Target, translation initiation factor IF-1 from the Parcubacteria group: MNKEENKKTGVIIEALPSLSFKVKLEEGSEVIAHLAGKLRINRIKVMPGDKVLVELSPYDNHRGRIVYRLK

Starting design, a 91-residue minibinder: GPPYLDAYVTEAERISKDVFDVTLNSGITLTITLLSAKEVEKNVYDVTLLVPSGYEYSGELLWDIADDIMDVIEDEEGIKVEDVKLKVKFQ

Modelled complex:
């Protein structure tokens, strides 16, 4: 798995059920991403307007995981 | 055929050294056994999971399960995990 090539920066534009979010990536595309376990374990919350790093799925370019909350 | 699981993990709980309960966004709970986790490069782990039979798993879900289990181990054992290479076996 080449995870570094699939990490993109974006801004959360909508909160969805079950820790899922719509994210507008910097290149302009939108993806649905869920909160990664590392963030859940550390009780890090995200909300619309937050800048995040999204790890895109190697199986589906329209899905991903939120792996970091950026400033 | 068997039910297809295309979901993601919303909670992972370690219930013993090598056994984890993961809860999916559907509410389904899967009991996963970590058969091995071996560091093969700095912060890169070869991981083999035993997952319940009776489902068809999306690759997305298997990847999410493995990463979330390793996140629990990273937190509890103080290791650093940057990447996971996954092998899956079915009960």
């Amino acid at each position: 798995m080449n995870k570094e090539e699939n990490k993109k920066t974006g801004v959360i534009i909508e909160a969805l059920p079950s820790l899922s979010f719509k994210v507008k990536l910097e290149e302009g595309s939108e993806v649905i991403a869920h909160l990664a376990g590392k963030l859940r374990i550390n009780r890090i919350k995200v909300m619309p307007g937050d800048k995040v790093l999204v790890e895109l799925s190697p199986y589906d370019n329209h899905r991903g995981r939120i792996v970091y909350r950026l400033k | 055929g068997p039910p297809y699981l295309d979901a993601y993990v919303t909670e992972a709980e370690r219930i013993s050294k090598d056994v984890f309960d993961v809860t999916l966004n559907s509410g389904i709970t899967l009991t996963i056994t970590l058969l091995s986790a071996k560091e093969v490069e700095k912060n890169v782990y070869d991981v083999t999971l035993l997952v319940p039979s009776g489902y068809e798993y999306s690759g997305e879900l298997l990847w999410d399960i493995a990463d979330d289990i390793m996140d629990v181990i990273e937190d509890e054992e103080g290791i650093k995990v940057e990447d996971v290479k996954l092998k899956v076996k079915f009960q």

The target's site combines a helical stretch carrying G37, K38, R40 and I41, strands carrying H34, E55, R63 and R65, and loops around S18 and S57. The binder faces it mainly with its first helix. All structures and binding outcomes here are computed, not measured.

## Variant 1

Should A12->K be prioritized, given that A12, on the binder's first strand, only grazes target R40? No, predicted binding falls. The variant has no reliable modelled placement, but repulsion between lysine and R40 is a plausible cause.

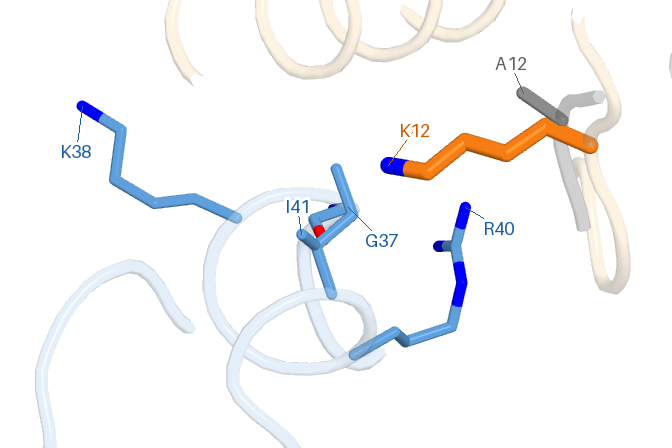
A12->K laid onto the earlier design's pose, with the old side chain gray, the new one orange and target G37, K38, R40 and I41 blue. Only one of the repeated predictions is pictured each time, with dashes for its possible hydrogen bonds; the discussion ignores those that don't recur across predictions.

## Variant 2

E74, on the binder's helix, forms a salt bridge with target K38. Would E74->S make a stronger or weaker candidate? Neither, the prediction suggests. Serine makes no lasting contact, so this bridge seems dispensable.

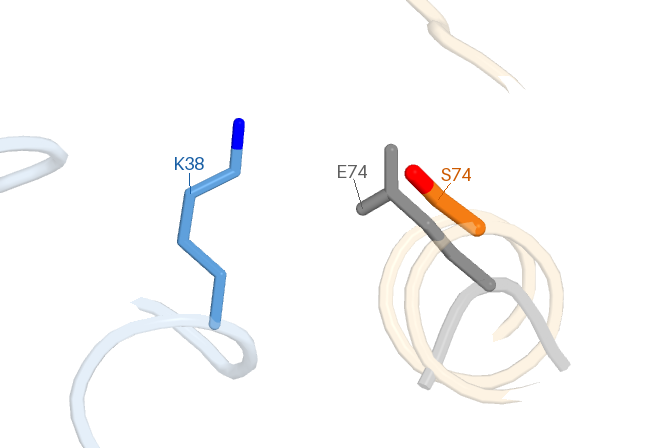
E74->S beside target K38.

## Variant 3

Binder D64 lies against target H34, hydrogen-bonds to it and pairs with target R65. What is the expected effect of D64->N? It diminishes predicted binding. The complex is uncertain, but asparagine is nearly aspartate's shape, which points to the lost charge.

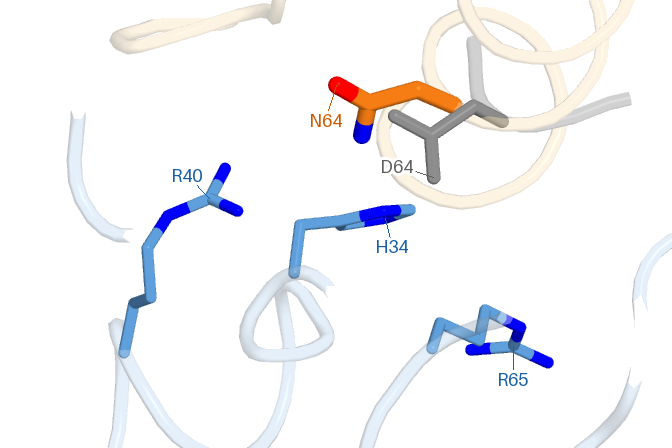
D64->N with target H34, R40 and R65.

## Variant 4

Which binds more strongly, D64->T or the working design, whose aspartate engages target H34 and R65? The working design is predicted to. No dependable arrangement emerges, and a hydroxyl is probably a poor substitute for the carboxylate.

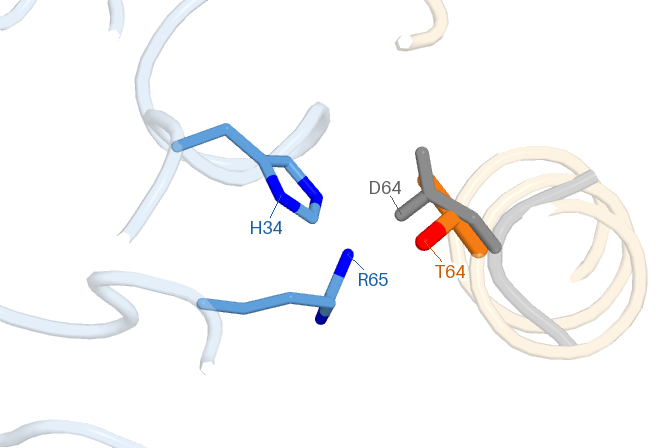
D64->T with target H34 and R65.

## Variant 5

Does E11->N gain binding, at a binder strand position that just brushes target R40? No, it is predicted to be neutral. Asparagine stays equally peripheral. Elsewhere, binder W63 picks up target Y59, while binder D67 loses its salt bridge to target K3.

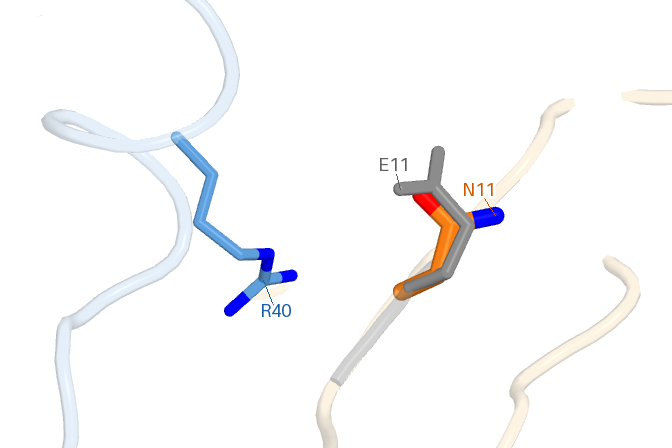
E11->N near target R40.

## Variant 6

Binder E60 rests on target S57 and hydrogen-bonds to it. Does E60->R deserve priority? No, computed binding drops. Its contacts cannot be read with confidence, though a long, positive side chain may be unwelcome near target R63.

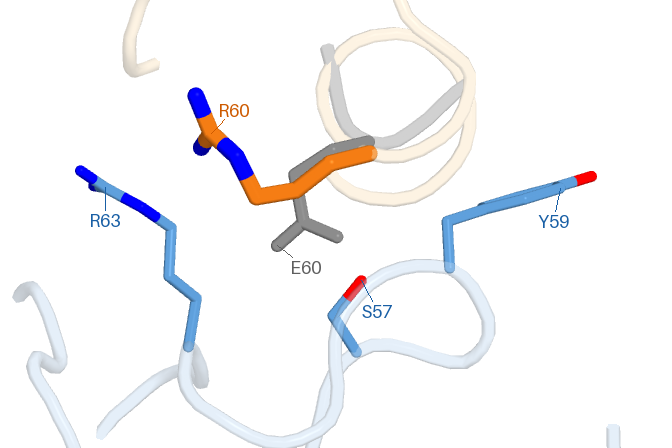
E60->R with target S57, Y59 and R63.

## Variant 7

Binder D71 sits against target G37 and K38, hydrogen-bonds to the K38 backbone and pairs with target R65. Is D71->W a stronger or weaker candidate? Weaker, by prediction. The binder finds no convincing position, perhaps because the indole is both bulky and uncharged.

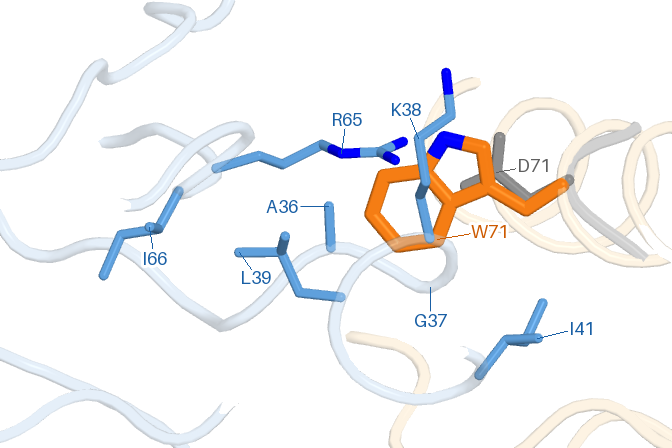
D71->W laid onto the earlier design's pose, near target G37, K38, I41 and R65.

## Variant 8

What should we expect from D64->G, which removes the side chain that meets target H34 and R65? Binding is expected to diminish. The geometry is again unresolved. Glycine may loosen the helix, but loss of the carboxylate is common to all three substitutions here.

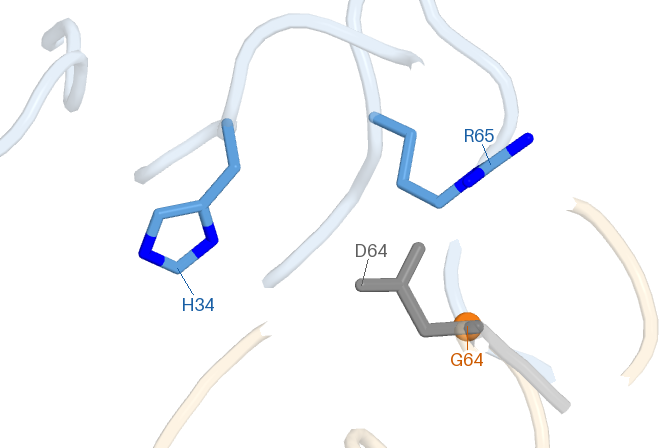
D64->G with target H34 and R65.

## Variant 9

Binder D68 forms salt bridges with target R40 and R65 and a hydrogen bond to the target's G37 backbone. How does D68->W rank against the working design? Its predicted binding is weaker. No clear binding mode appears, and either crowding or lost charge could be responsible.

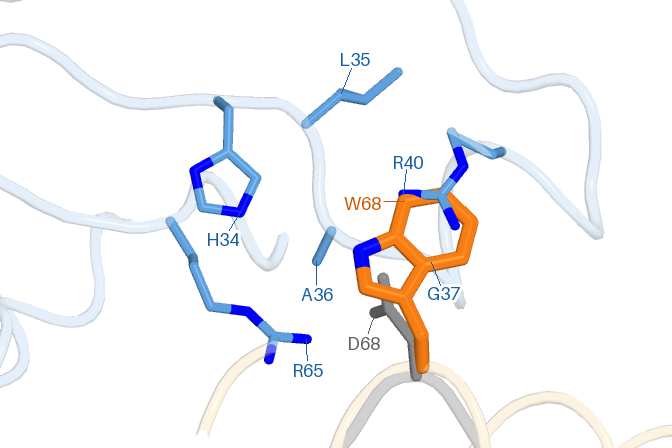
D68->W laid onto the earlier design's pose, near target H34, G37, R40 and R65.

## Variant 10

Does D68->A gain binding by putting a small residue where aspartate meets target G37, R40 and R65? No, it is computed to lose binding. Its placement is also unreliable. Since small and large replacements both suffer, the missing carboxylate is the likelier explanation.

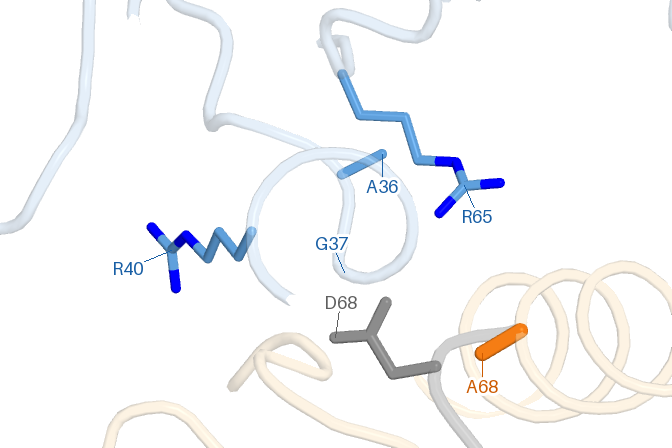
D68->A with target A36, G37, R40 and R65.

## Variant 11

Should E60->T be prioritized, replacing the glutamate that contacts target S57? Yes, predicted binding rises greatly, and this becomes the working design. Threonine keeps the hydrogen bond and packing with S57 and also touches target R63. Binder W63 now reaches target L56, Y59 and G64. The short polar side chain probably lets the helix settle closer, as the long glutamate and arginine may not.

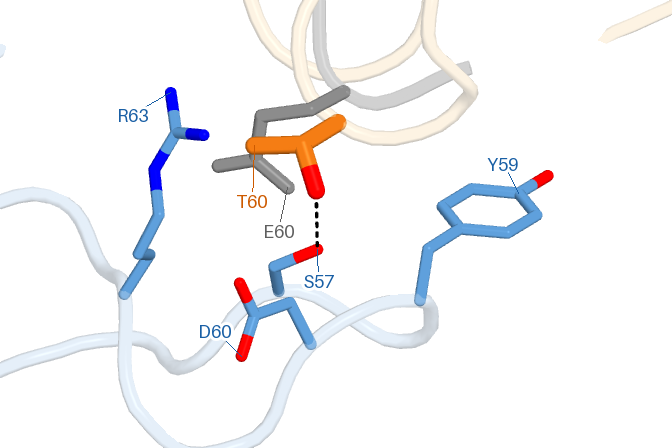
E60->T with target S57, Y59, D60 and R63.

## Variant 12

Binder strand residue E13 has no persistent target contact. Would E13->K be stronger or weaker? Weaker, according to the prediction. Lysine has no persistent contact either, so the contacts do not explain the result.

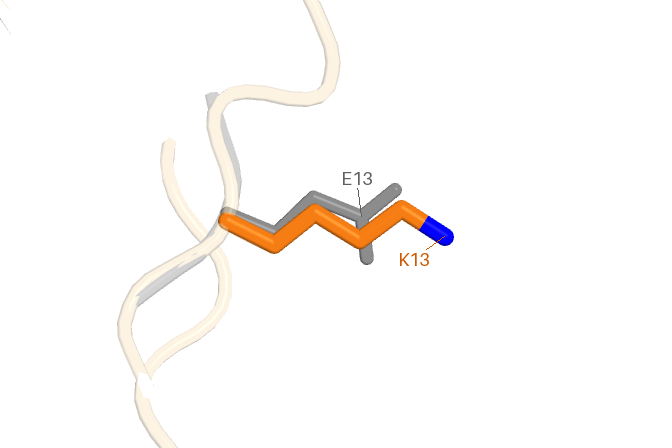
E13->K, with no target residue close enough to draw.

## Variant 13

What is the expected effect of D68->Q, at the aspartate linking target G37, R40 and R65? A large loss of predicted binding. Glutamine hydrogen-bonds to the G37 backbone and to R40, but the salt bridges are gone. Together with tryptophan and alanine, this suggests that the position needs negative charge.

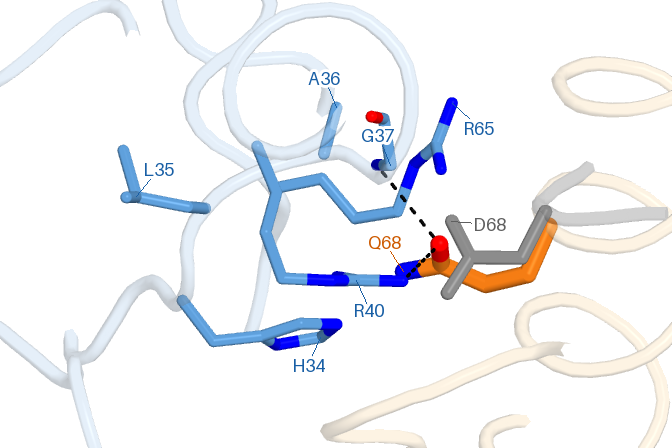
D68->Q with target H34, G37, R40 and R65.

## Variant 14

Binder D75 leans on target I41. Which binds more strongly, D75->F or the working design? They are predicted to be about equal, and aspartate stays. Phenylalanine also leans on I41, so a larger hydrophobic surface apparently adds little here.

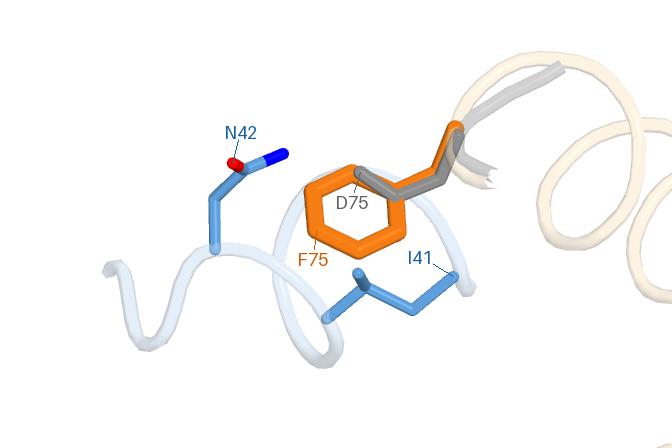
D75->F with target I41 and N42.

## Variant 15

Does A7->G gain binding, in a binder loop where alanine scarcely reaches target R63? Yes, a gain is predicted, and it joins E60->T in the working design. The G7 backbone hydrogen-bonds to R63, perhaps because glycine's flexibility lets the loop turn toward it.

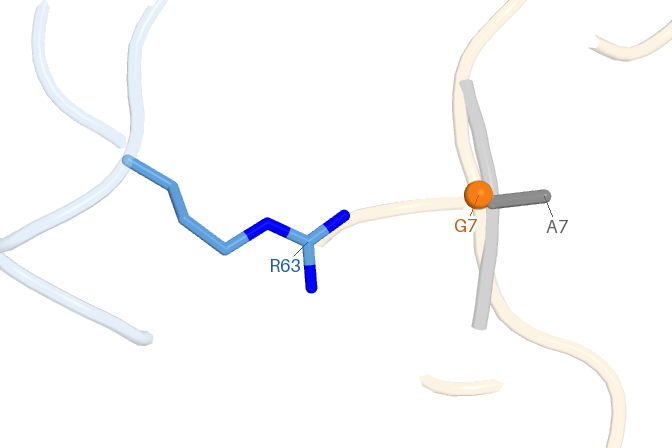
A7->G beside target R63.

## Variant 16

Binder D67 packs against target R65 and forms a salt bridge with it, but also lies near the negative target E55. Is D67->T worth prioritizing? Yes, computed binding rises, and the working design takes it on. Threonine keeps the packing and hydrogen-bonds to R65, so relief of repulsion from E55 probably outweighs the lost bridge.

Other contacts shift too. Binder E82 gains a backbone hydrogen bond to target K7, and binder D83 comes near the like-charged E55. Binder V9 loses its backbone bond to target R40, and binder W63 leaves target G64.

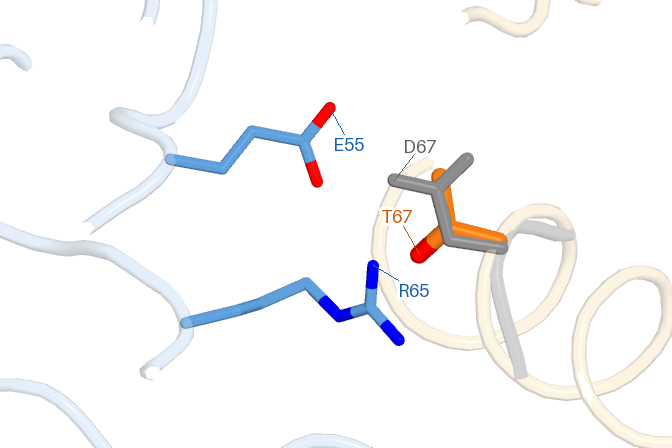
D67->T with target E55 and R65.

## Variant 17

Would T67->K, replacing the threonine bonded to target R65, be stronger or weaker? Neither, as modelled, so threonine stays. Lysine pairs with target E55 but lies against the positive R65, and binder E82 loses its bond to target K7. These effects may cancel.

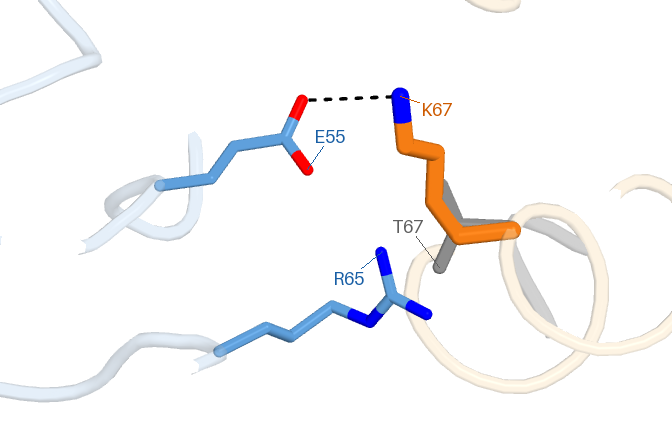
T67->K with target E55 and R65.

## Variant 18

What should N25->D do, at a binder loop position that only skims target S18? It is expected to leave binding about the same, and it is not kept. Aspartate also skims S18, probably too lightly to matter.

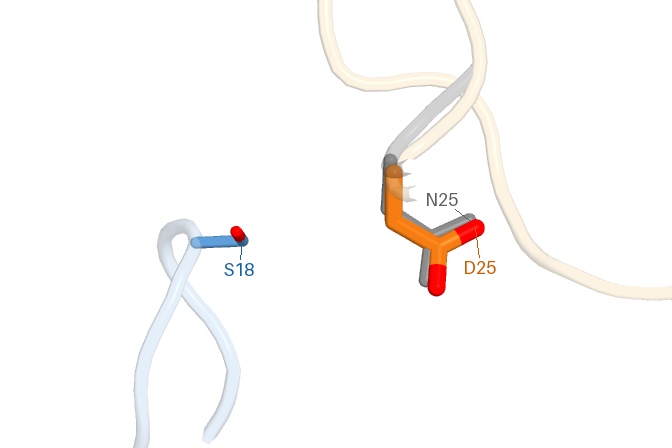
N25->D near target S18.

## Variant 19

Binder D71 now hydrogen-bonds to the backbone of target G37 and K38 while pairing with target R65. How does D71->Q rank against the working design? It is predicted to bind far more weakly. Glutamine keeps the backbone bonds, but loses the packing there and trades the salt bridge for a hydrogen bond. Binder T67 and E82 also lose their bonds to target R65 and K7, respectively. As with tryptophan, a compact negative group seems to be what is missing.

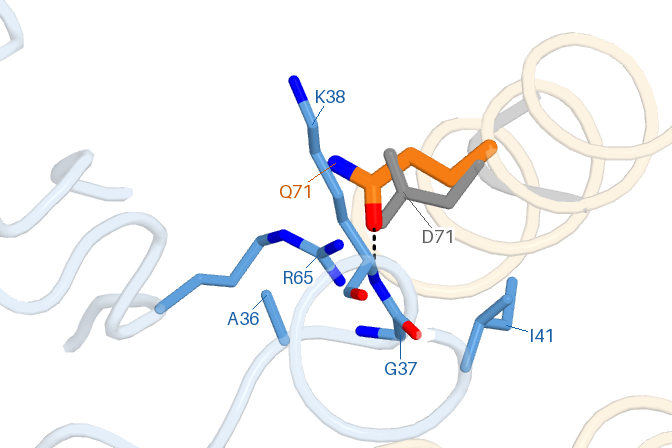
D71->Q with target G37, K38, I41 and R65.

## What this target wants

The best design carries A7->G/E60->T/D67->T, has a confidently modelled interface and is predicted to bind far better than the start: GPPYLDGYVTEAERISKDVFDVTLNSGITLTITLLSAKEVEKNVYDVTLLVPSGYEYSGTLLWDIATDIMDVIEDEEGIKVEDVKLKVKFQ

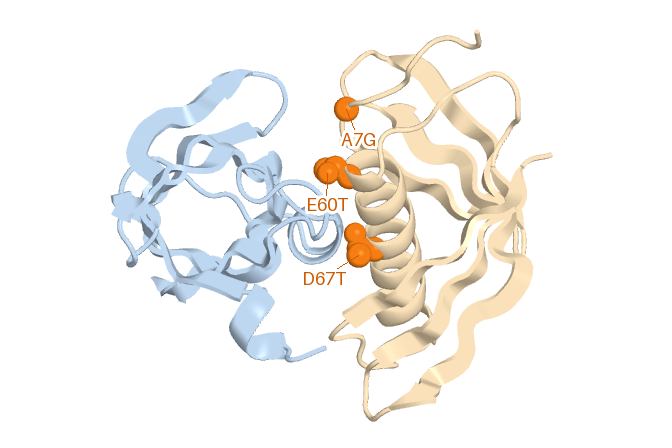
The whole final complex, with the target pale blue, the binder pale orange and the side chains that differ from the start as orange spheres.

The predictions favor aspartates at binder positions 64, 68 and 71, along one helix face. All three pair with target R65, and between them they also engage target H34, R40 and the G37 and K38 backbone. Every replacement tried there lowers predicted binding, even amides that can still hydrogen-bond.

Negative charge is not favored everywhere. Threonine suits binder position 60, against target S57 and R63, and position 67, between target E55 and R65, where lysine does about as well. Glycine suits position 7, whose backbone meets target R63. Binder W63 packs broadly on target residues 55 to 59, though no variant tests it.

Binder positions 11, 25, 74 and 75 tolerate the substitutions tried. The predictions argue against neutralizing the three central aspartates, keeping aspartate at 67, or placing a positive side chain at 12, 13 or 60.